# Mutations in a minibinder against a PAS domain-containing protein

The target was a PAS domain-containing protein from Rhodospirillales.

Target sequence: MDASYSRELEARAEHPTIKRMIALWESKRAGRAAPLRADFDPAEMVFALGDLSLFDIKDNPRRYWCRLDGTRQVELFGVDCTGKHLDEAFSPDYYAIAHKSFTEVADSGLPGLYQRQIPYAGRLIRYEVALLPLSRDGTRIDMLLVVLTPHWD

Starting binder sequence: LRKLLMFYGYSEETAQEIRNKFIEFIQQGKIDDAKKLMKSAFPEITDASVAKLVAALAEALLKGSSDFD

Predicted complex (target, then binder):
């Protein structure tokens, strides 16, 4: 992947936290298909405390297992999916939206950026989200880093 | 802190134990002990990174921010 791809996503992102996380992700990628989870220094991640979720990519069948769900995501959706699959934790309508974008990133290996406004749990929620591929050990893309910021009206 | 530890592969139970000890050290003003705890939890990061991490976490904790976790 050419670094211009992620630079274009960073420029298009609206929220400063998402812009900064895309830039950090690109710097850690260092020309590879994806950075390792271990490449990220905990001190470098503190600006996004509460905005991050991490999913394992599972295959046969394709599923996404939530290793941790960020505080912001829990506040927005009213569900902590930590320890659950995406299809187990959320309503079918949201699952369909999330599964599609998670799968686009997992299959392409390219980061994704989305601004969404969807009905959920009786209200309209608005958020911006970046999906950033990661590798556990450098052999394949097997994790997705999610950075999500709500847009409160 | 708890979710950050889980990001790096700690179980929820272990992350909670480390979190509770960190809170105890900060509440007692034992900053060097908090740094030793974070270095033990993240042995491959530099002392400068440990100091930055402890400062950011202590600030979030003392503000009562949900972002601490």
């Amino acid at each position: 992947m050419d670094a211009s791809y992620s630079r274009e996503l960073e420029a298009r992102a609206e929220h400063p936290t998402i812009k900064r996380m895309i830039a950090l992700w690109e710097s850690k990628r260092a020309g590879r298909a994806a950075p390792l989870r271990a490449d990220f220094d905990p001190a470098e991640m503190v600006f996004a405390l509460g905005d991050l979720s991490l999913f394992d990519i599972k295959d046969n069948p394709r599923r996404y297992w939530c290793r941790l769900d960020g505080t912001r995501q829990v506040e927005l959706f009213g569900v902590d999916c930590t320890g659950k699959h995406l299809d187990e934790a959320f309503s079918p309508d949201y699952y369909a939206i999330a599964h599609k974008s998670f799968t686009e990133v997992a299959d392409s290996g390219l980061p994704g950026l989305y601004q969404r406004q969807i009905p959920y749990a009786g209200r309209l929620i608005r958020y911006e989200v970046a999906l950033l591929p990661l590798s556990r050990d450098g052999t394949r893309i097997d994790m997705l880093l999610v950075v999500l910021t709500p847009h409160w009206d | 802190l708890r979710k950050l530890l889980m990001f790096y592969g700690y179980s929820e139970e272990t992350a909670q134990e480390i979190r509770n000890k960190f809170i105890e050290f900060i509440q007692q003003g034992k900053i060097d002990d908090a740094k030793k705890l974070m270095k033990s939890a993240f042995p491959e990061i530099t002392d400068a990174s440990v100091a930055k991490l402890v400062a950011a976490l202590a600030e979030a904790l003392l503000k009562g921010s949900s972002d601490f976790d």

All structures and effects on binding described here came from calculation rather than experiment.

## Helix 1 and the binder loops

In step 1, the binder mutations M6K, Q16E, A48E and A60G left predicted binding about the same, and the starting design remained the current lead. Binder position 6, in helix 1, only grazed target R67, L68 and T82 as either methionine or lysine. The other positions had no stable contact with the target, which may explain the indifference, although binder I45 did lose its packing against target P42.

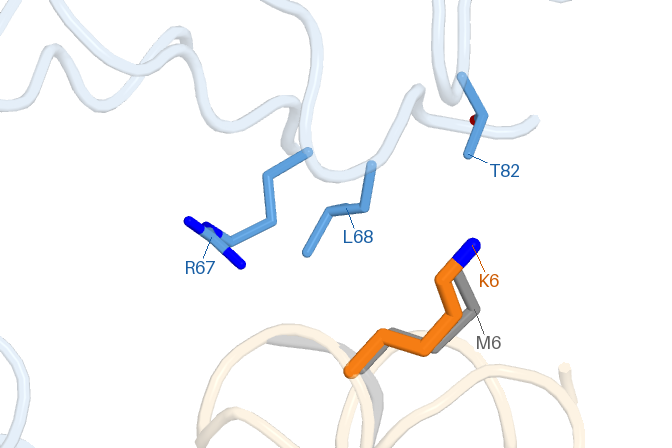
M6K beside target R67, L68 and T82, with the old side chain in gray, the new one in orange and target residues in blue. Each close-up shows one of several predicted models, with close polar atoms joined by dashes; the description keeps to bonds found in a majority of the models.

Step 2 combined K3L, F7M, Y8R and D67S, which the calculation neither favored nor disfavored. Binder L3 traded hydrogen bonds to target D69 and T71 for packing against target L49 and L52, and binder S67 lacked the salt bridge to target R72. Binder M7 still lay against target R37, M45 and L54, while binder R8 kept the hydrogen bond to the target F40 backbone. Extra packing along helix 1 may have offset the polar losses. The mutations were not kept.

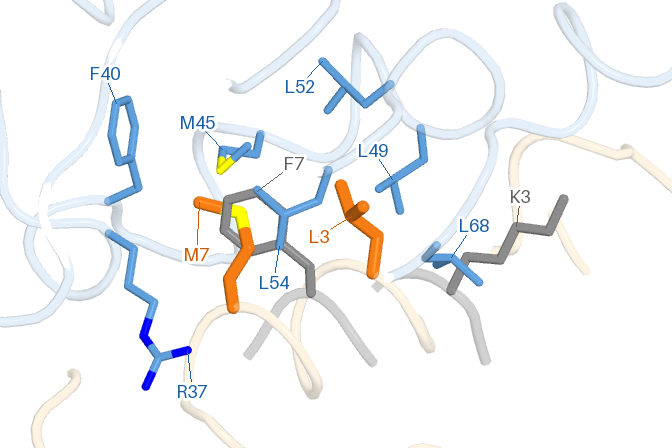
F7M and K3L with target R37, F40, M45, L49, L52, L54 and L68.

With K3R and I45T, the step 3 design was predicted to bind more tightly and became the current lead. Binder R3 preserved the lysine's hydrogen bonds to target T71 and the target D69 backbone, and its longer side chain reached target D80 to form a salt bridge. Binder T45 merely brushed target D41 and P42, whereas isoleucine had packed against the proline. Neither mutation was tested alone, so the gain belongs to the pair.

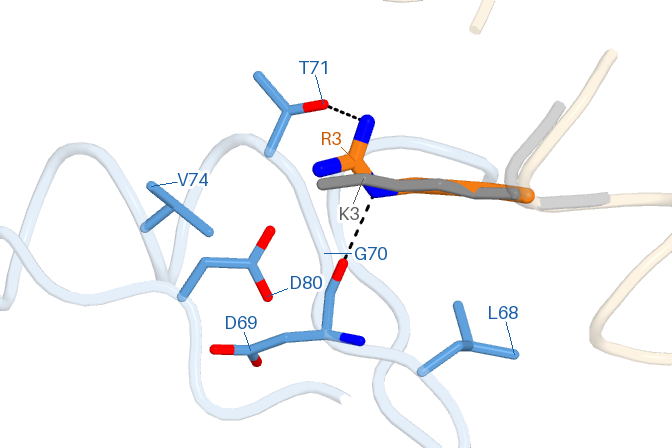
K3R with target L68, D69, G70, T71 and D80.

Step 4 introduced Y8M, T45Q, S66E and D67E and was strongly disfavored by the calculation. The binder could not be placed reliably, leaving its new contacts unknown. Methionine cannot reproduce the hydrogen bond from binder Y8 to the target F40 backbone, and a glutamate at binder position 66 would sit near the like charge of target E75. Either might have contributed.

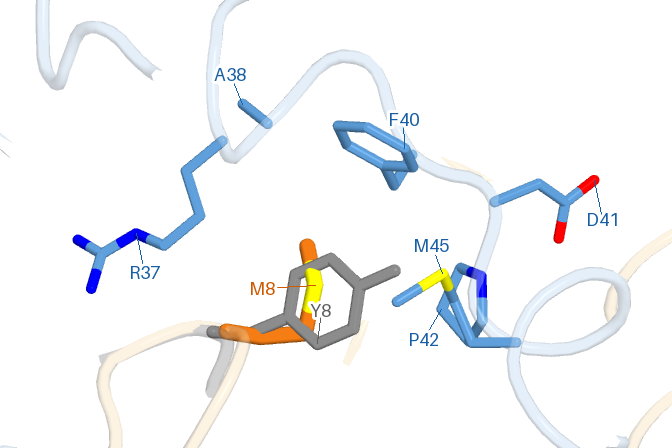
Y8M with target R37, F40, D41, P42 and M45.

G9E and T45W, in step 5, gave a design predicted to bind far more weakly. No dependable model of the complex emerged. In the current lead, binder G9 skimmed target R37 and binder T45 skimmed target D41 and P42, so these loop positions may have had little room for much larger residues. Replacing glycine could also have strained the turn after helix 1.

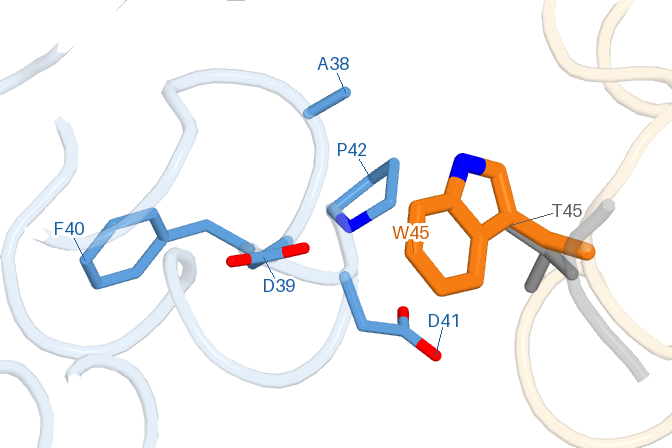
T45W beside target A38, D39, F40, D41 and P42.

## Helix 4, helix 1 and positions away from the target

The calculation favored step 6, V50I with A60L, and both mutations were carried forward. Within helix 4, binder L60 came into light contact with the hydrophobic target residues V46 and L49, while binder position 50 stayed clear of the target. Elsewhere, binder F7 gained packing against target L134. The larger aliphatic side chains may have adjusted how the helices sat, but their separate effects were not resolved.

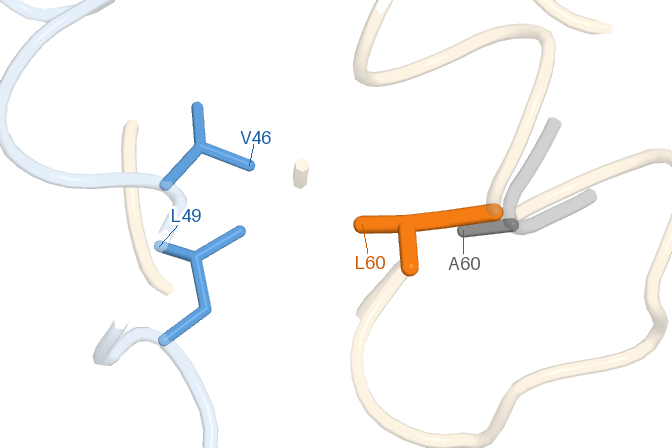
A60L next to target V46 and L49.

Step 7 made F7Y and F68Y, and predicted binding became much weaker. Binder Y7 added a hydrogen bond to the target R37 backbone but lost the phenylalanine's contacts with target L134 and L145. The hydrogen bond from binder S49 to target D41 also disappeared, and binder Y68 gained only a glancing contact with target L49. A hydroxyl at position 7 plausibly suited the leucine-lined pocket poorly, though F68Y may share responsibility.

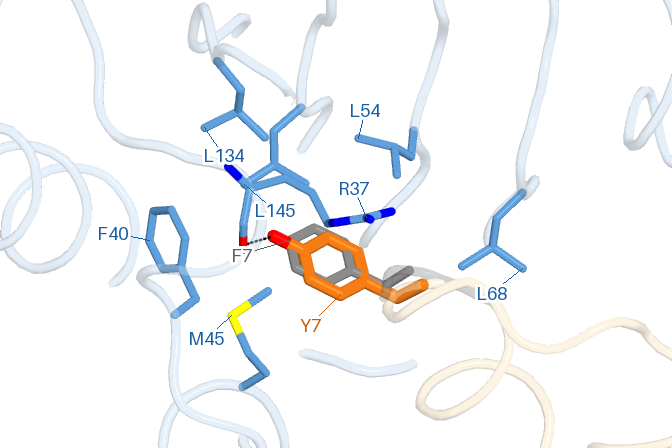
F7Y among target R37, M45, L54, L134 and L145.

In step 8, R19S and N20D were favored by the calculation and entered the current lead. These helix 2 positions had no lasting contact with the target before or after mutation, and the only change at the interface was that binder R3 stopped packing against target G70. The contacts did not explain the gain.

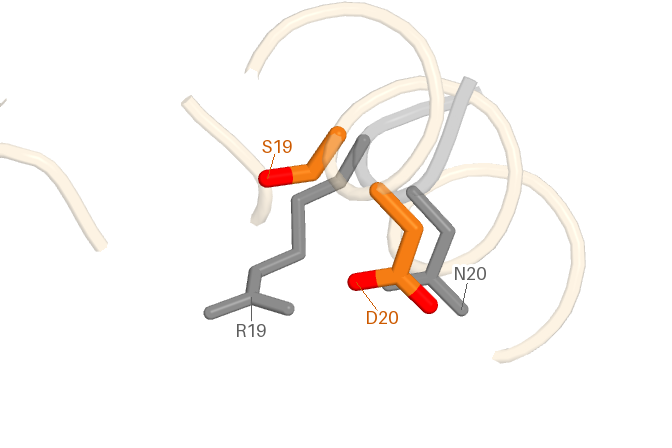
R19S and N20D, with no target residue near enough to be drawn.

The step 9 variant, carrying L53I and L60F, was predicted to bind more weakly. Binder I53 met target P42 and A43 as leucine had, and binder R3 regained target G70. Binder F60 now rested on target V46, while binder A56 lost its contact with that residue. The aromatic ring may have displaced its neighbor, although the branching of isoleucine could also have disturbed helix 4.

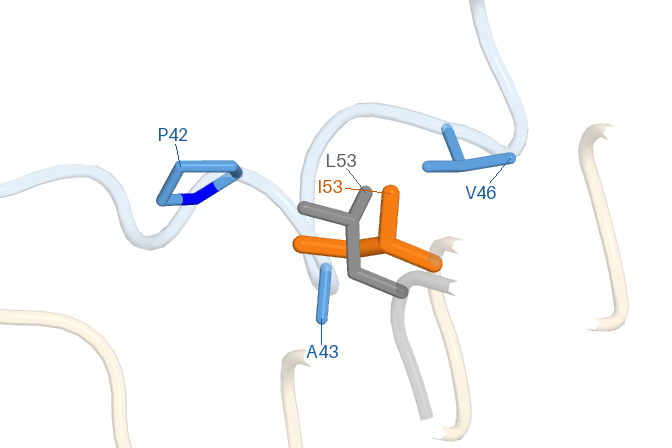
L53I with target P42, A43 and V46.

## Binder residues around target P42 and L68

Step 10 brought together R3Q, L4F, F42H and L53I, a set the calculation strongly disfavored. It yielded no trustworthy binding geometry. In the current lead, binder L4, F42 and L53 all gathered around target P42, so the hydrophobic surface meeting this proline was reshaped from several sides at once. Glutamine also removed the charge that binder R3 had paired with target D80.

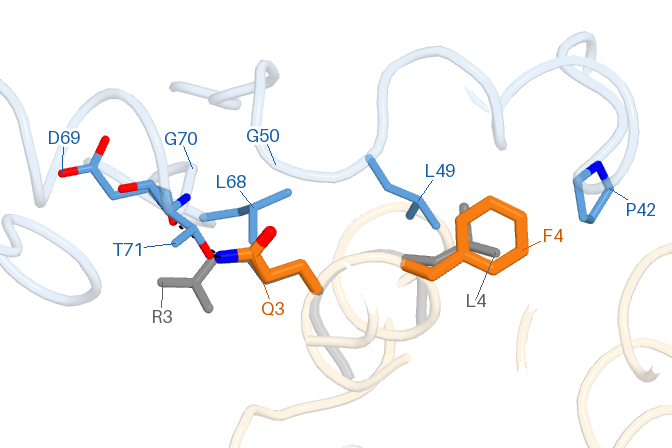
R3Q and L4F with target P42, L49, L68, D69 and T71.

R3K, A15G, I23T and Q28G made no appreciable difference to predicted binding in step 11, and the current lead was retained. Binder K3 lost the salt bridge to target D80, but held on to target L68 and the target D69 backbone and added a hydrogen bond to target T71. The other mutations lay in helix 2, off the interface. Lysine appeared to be an adequate substitute for arginine.

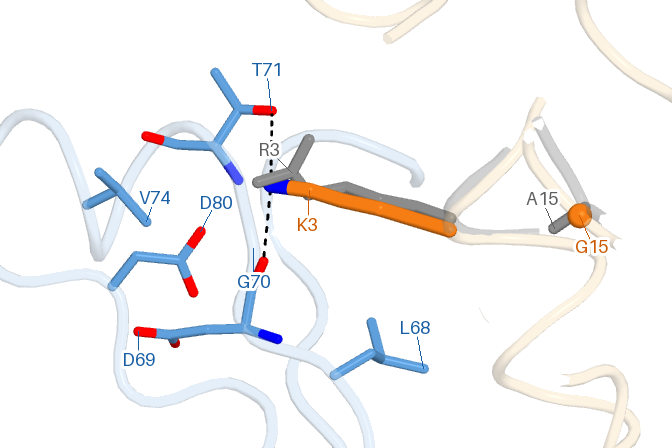
R3K and A15G, shown with target L68, D69, T71 and D80.

When R3K was paired with F7D in step 12, the design was predicted to bind far more weakly. Its position on the target could not be established. Because R3K had been tolerated in the preceding step, F7D was the likelier cause. It replaced a ring that lay against target R37, M45 and L54 with a short, charged side chain that would be costly to bury.

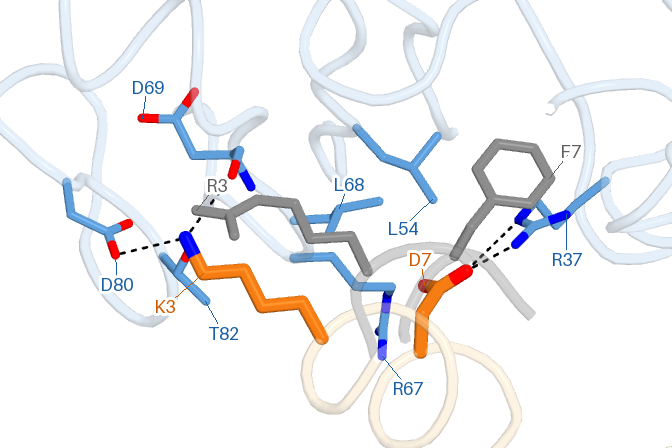
R3K and F7D with target R37, L54, L68, D69 and D80.

Step 13, comprising L4Q, F7M, Y8W and L53F, was heavily disfavored by the calculation. No convincing complex was obtained. Binder L4, Y8 and L53 had each contacted target P42, and making the first polar while enlarging the others may have spoiled that fit. F7M had been tolerated in step 2, although among different mutations.

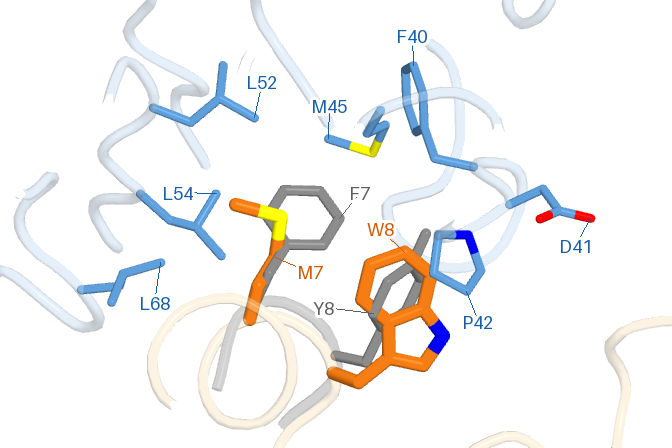
F7M and Y8W with target F40, P42, M45, L54 and L68.

For F7D, Y8V, F42V and S49E, in step 14, much weaker binding was predicted. The placement of the binder was again uncertain. The set stripped out the aromatic rings that had covered target F40, P42, M45 and L54. It also replaced binder S49, a hydrogen-bond partner of target D41, with a carboxylate likely to repel that residue.

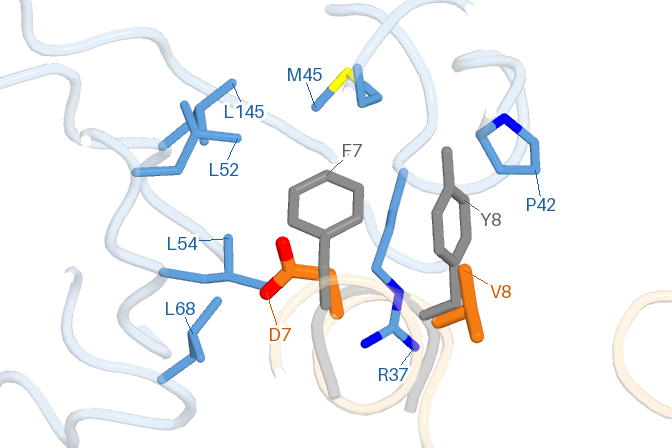
F7D and Y8V, with the variant overlaid on the earlier design's pose, beside target R37, P42, M45, L54 and L68.

Step 15 tested Y8I with L53Q, and the calculation disfavored the pair by a wide margin. With no reliable structure available, only the old contacts offered an explanation. Isoleucine lacks the hydroxyl with which binder Y8 could bond to the target F40 backbone, and glutamine is probably a poorer partner than binder L53 for the nonpolar target P42 and A43.

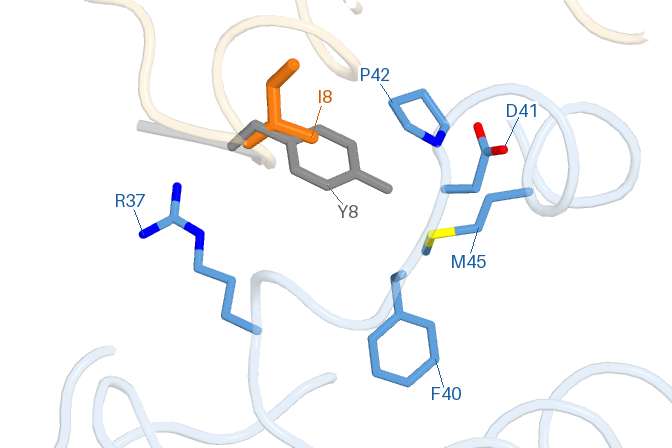
Y8I with target R37, F40, D41, P42 and M45.

## The polar edge and the binder's two ends

R3D, Y8F, E12L and D67V were combined in step 16, giving a design predicted to bind more weakly. Binder D3 kept only its packing against target L68, losing the bonds to target D69 and D80. Binder F8 gained target M45 but lost the hydrogen bond to target F40, and binder V67 exchanged its salt bridge with target R72 for packing against target L49, G50 and R72. Binder position 12 remained off the interface. The added nonpolar contact apparently did not repay the polar losses.

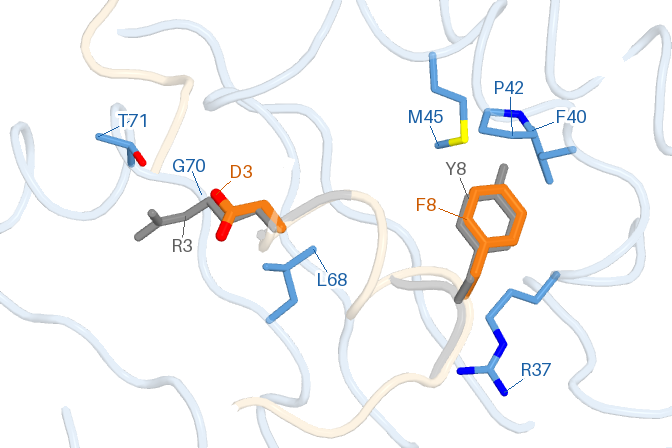
R3D and Y8F with target F40, P42, M45, L68 and T71.

Step 17 applied just R3K and A15G, and predicted binding was essentially unchanged, so neither was adopted. As in step 11, binder K3 formed hydrogen bonds to target T71 and the target D69 backbone, and binder G15 did not engage the target. The salt bridge to target D80 again seemed dispensable when those bonds were present.

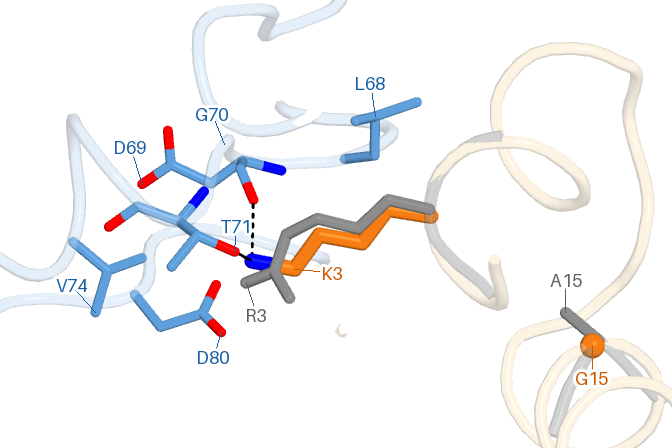
R3K and A15G in a view of target L68, D69, G70, T71 and D80.

In step 18, R3I and F42M were disfavored by the calculation. Binder I3 touched only target G70, giving up the arginine's interactions with target L68, D69 and D80, whereas binder M42 still met target P42. New packing of binder F7 on target F40 and binder T45 on target P42 evidently did not compensate. The contacts pointed toward position 3, but that mutation was not isolated.

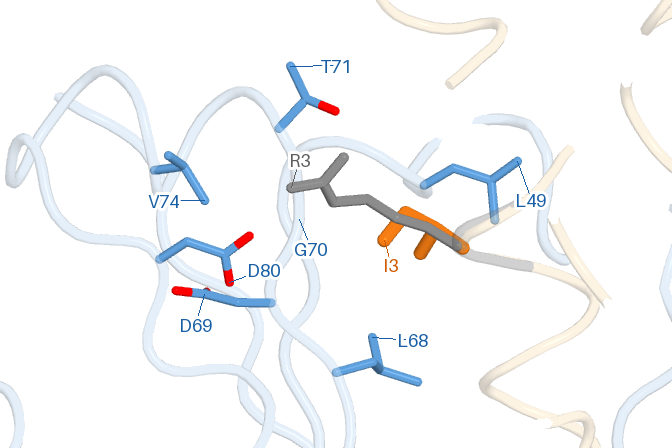
R3I with target L68, D69, G70, T71 and D80.

With A56S, S65N, S66K and D69S, the step 19 design was predicted to bind more tightly and became the current lead. Binder S66 had only brushed target T71 and R72, whereas K66 formed a salt bridge with target E75. Binder S56 kept the contact with target V46, binder N65 and S69 stayed off the interface, and binder R3 lost its bridge to target D80. The new charge pair was a plausible contributor, although only the combination was tested.

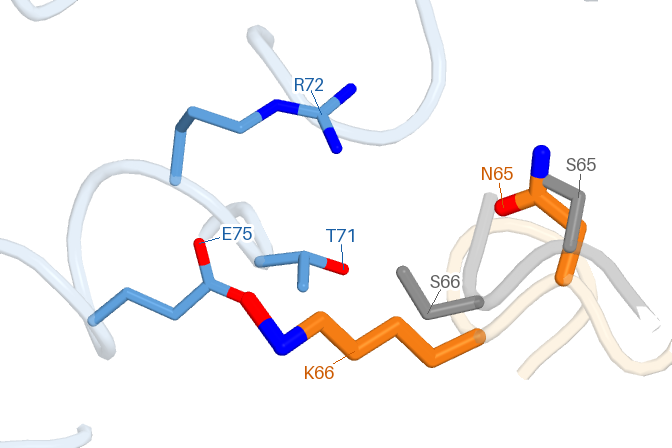
S66K and S65N beside target T71, R72 and E75.

## The interface as a whole

The step 19 design was the best overall. It carried K3R, R19S, N20D, I45T, V50I, A56S, A60L, S65N, S66K and D69S, had a confidently modelled interface, and was predicted to bind far more tightly than the starting design.

Final binder sequence: LRRLLMFYGYSEETAQEISDKFIEFIQQGKIDDAKKLMKSAFPETTDASIAKLVASLAELLLKGNKDFS

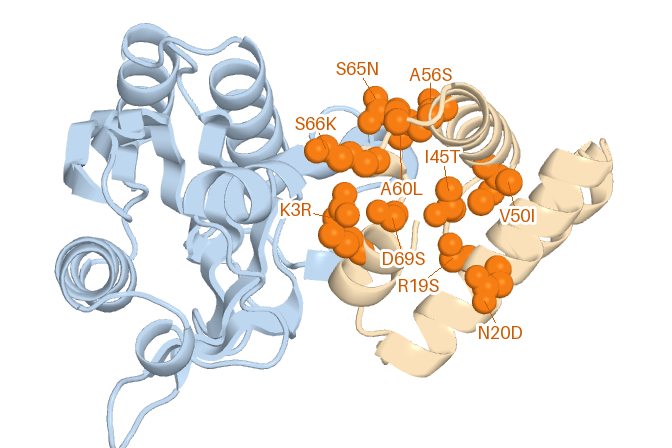
The final complex, with the target in pale blue, the binder in pale orange and side chains that differ from the start as orange spheres.

The predictions favored a hydrophobic center built on binder helix 1. Phenylalanine at binder position 7 occupied the pocket formed by target R37, M45, L54, L68 and L134, and tyrosine at position 8 combined packing with a hydrogen bond to the target F40 backbone. Methionine and arginine at these respective positions were tolerated in one combination. Binder L4, F42 and L53 supplied nonpolar surface around target P42, binder S49 bonded to target D41, and a small residue at binder position 56 met target V46. Aliphatic I50 and L60 were favored together in binder helix 4.

At the edge, the predictions favored complementary polar groups: arginine or lysine at binder position 3 for hydrogen bonding near target D69 and T71, lysine at position 66 opposite target E75, and aspartate at position 67 opposite target R72.

The disfavored designs, all of which carried more than one mutation, suggest avoiding a hydroxyl or acid at binder position 7, aspartate or isoleucine at position 3, bulky aromatics at positions 45 and 60, acids facing target D41 or E75, and extensive reshaping of the cluster around target P42.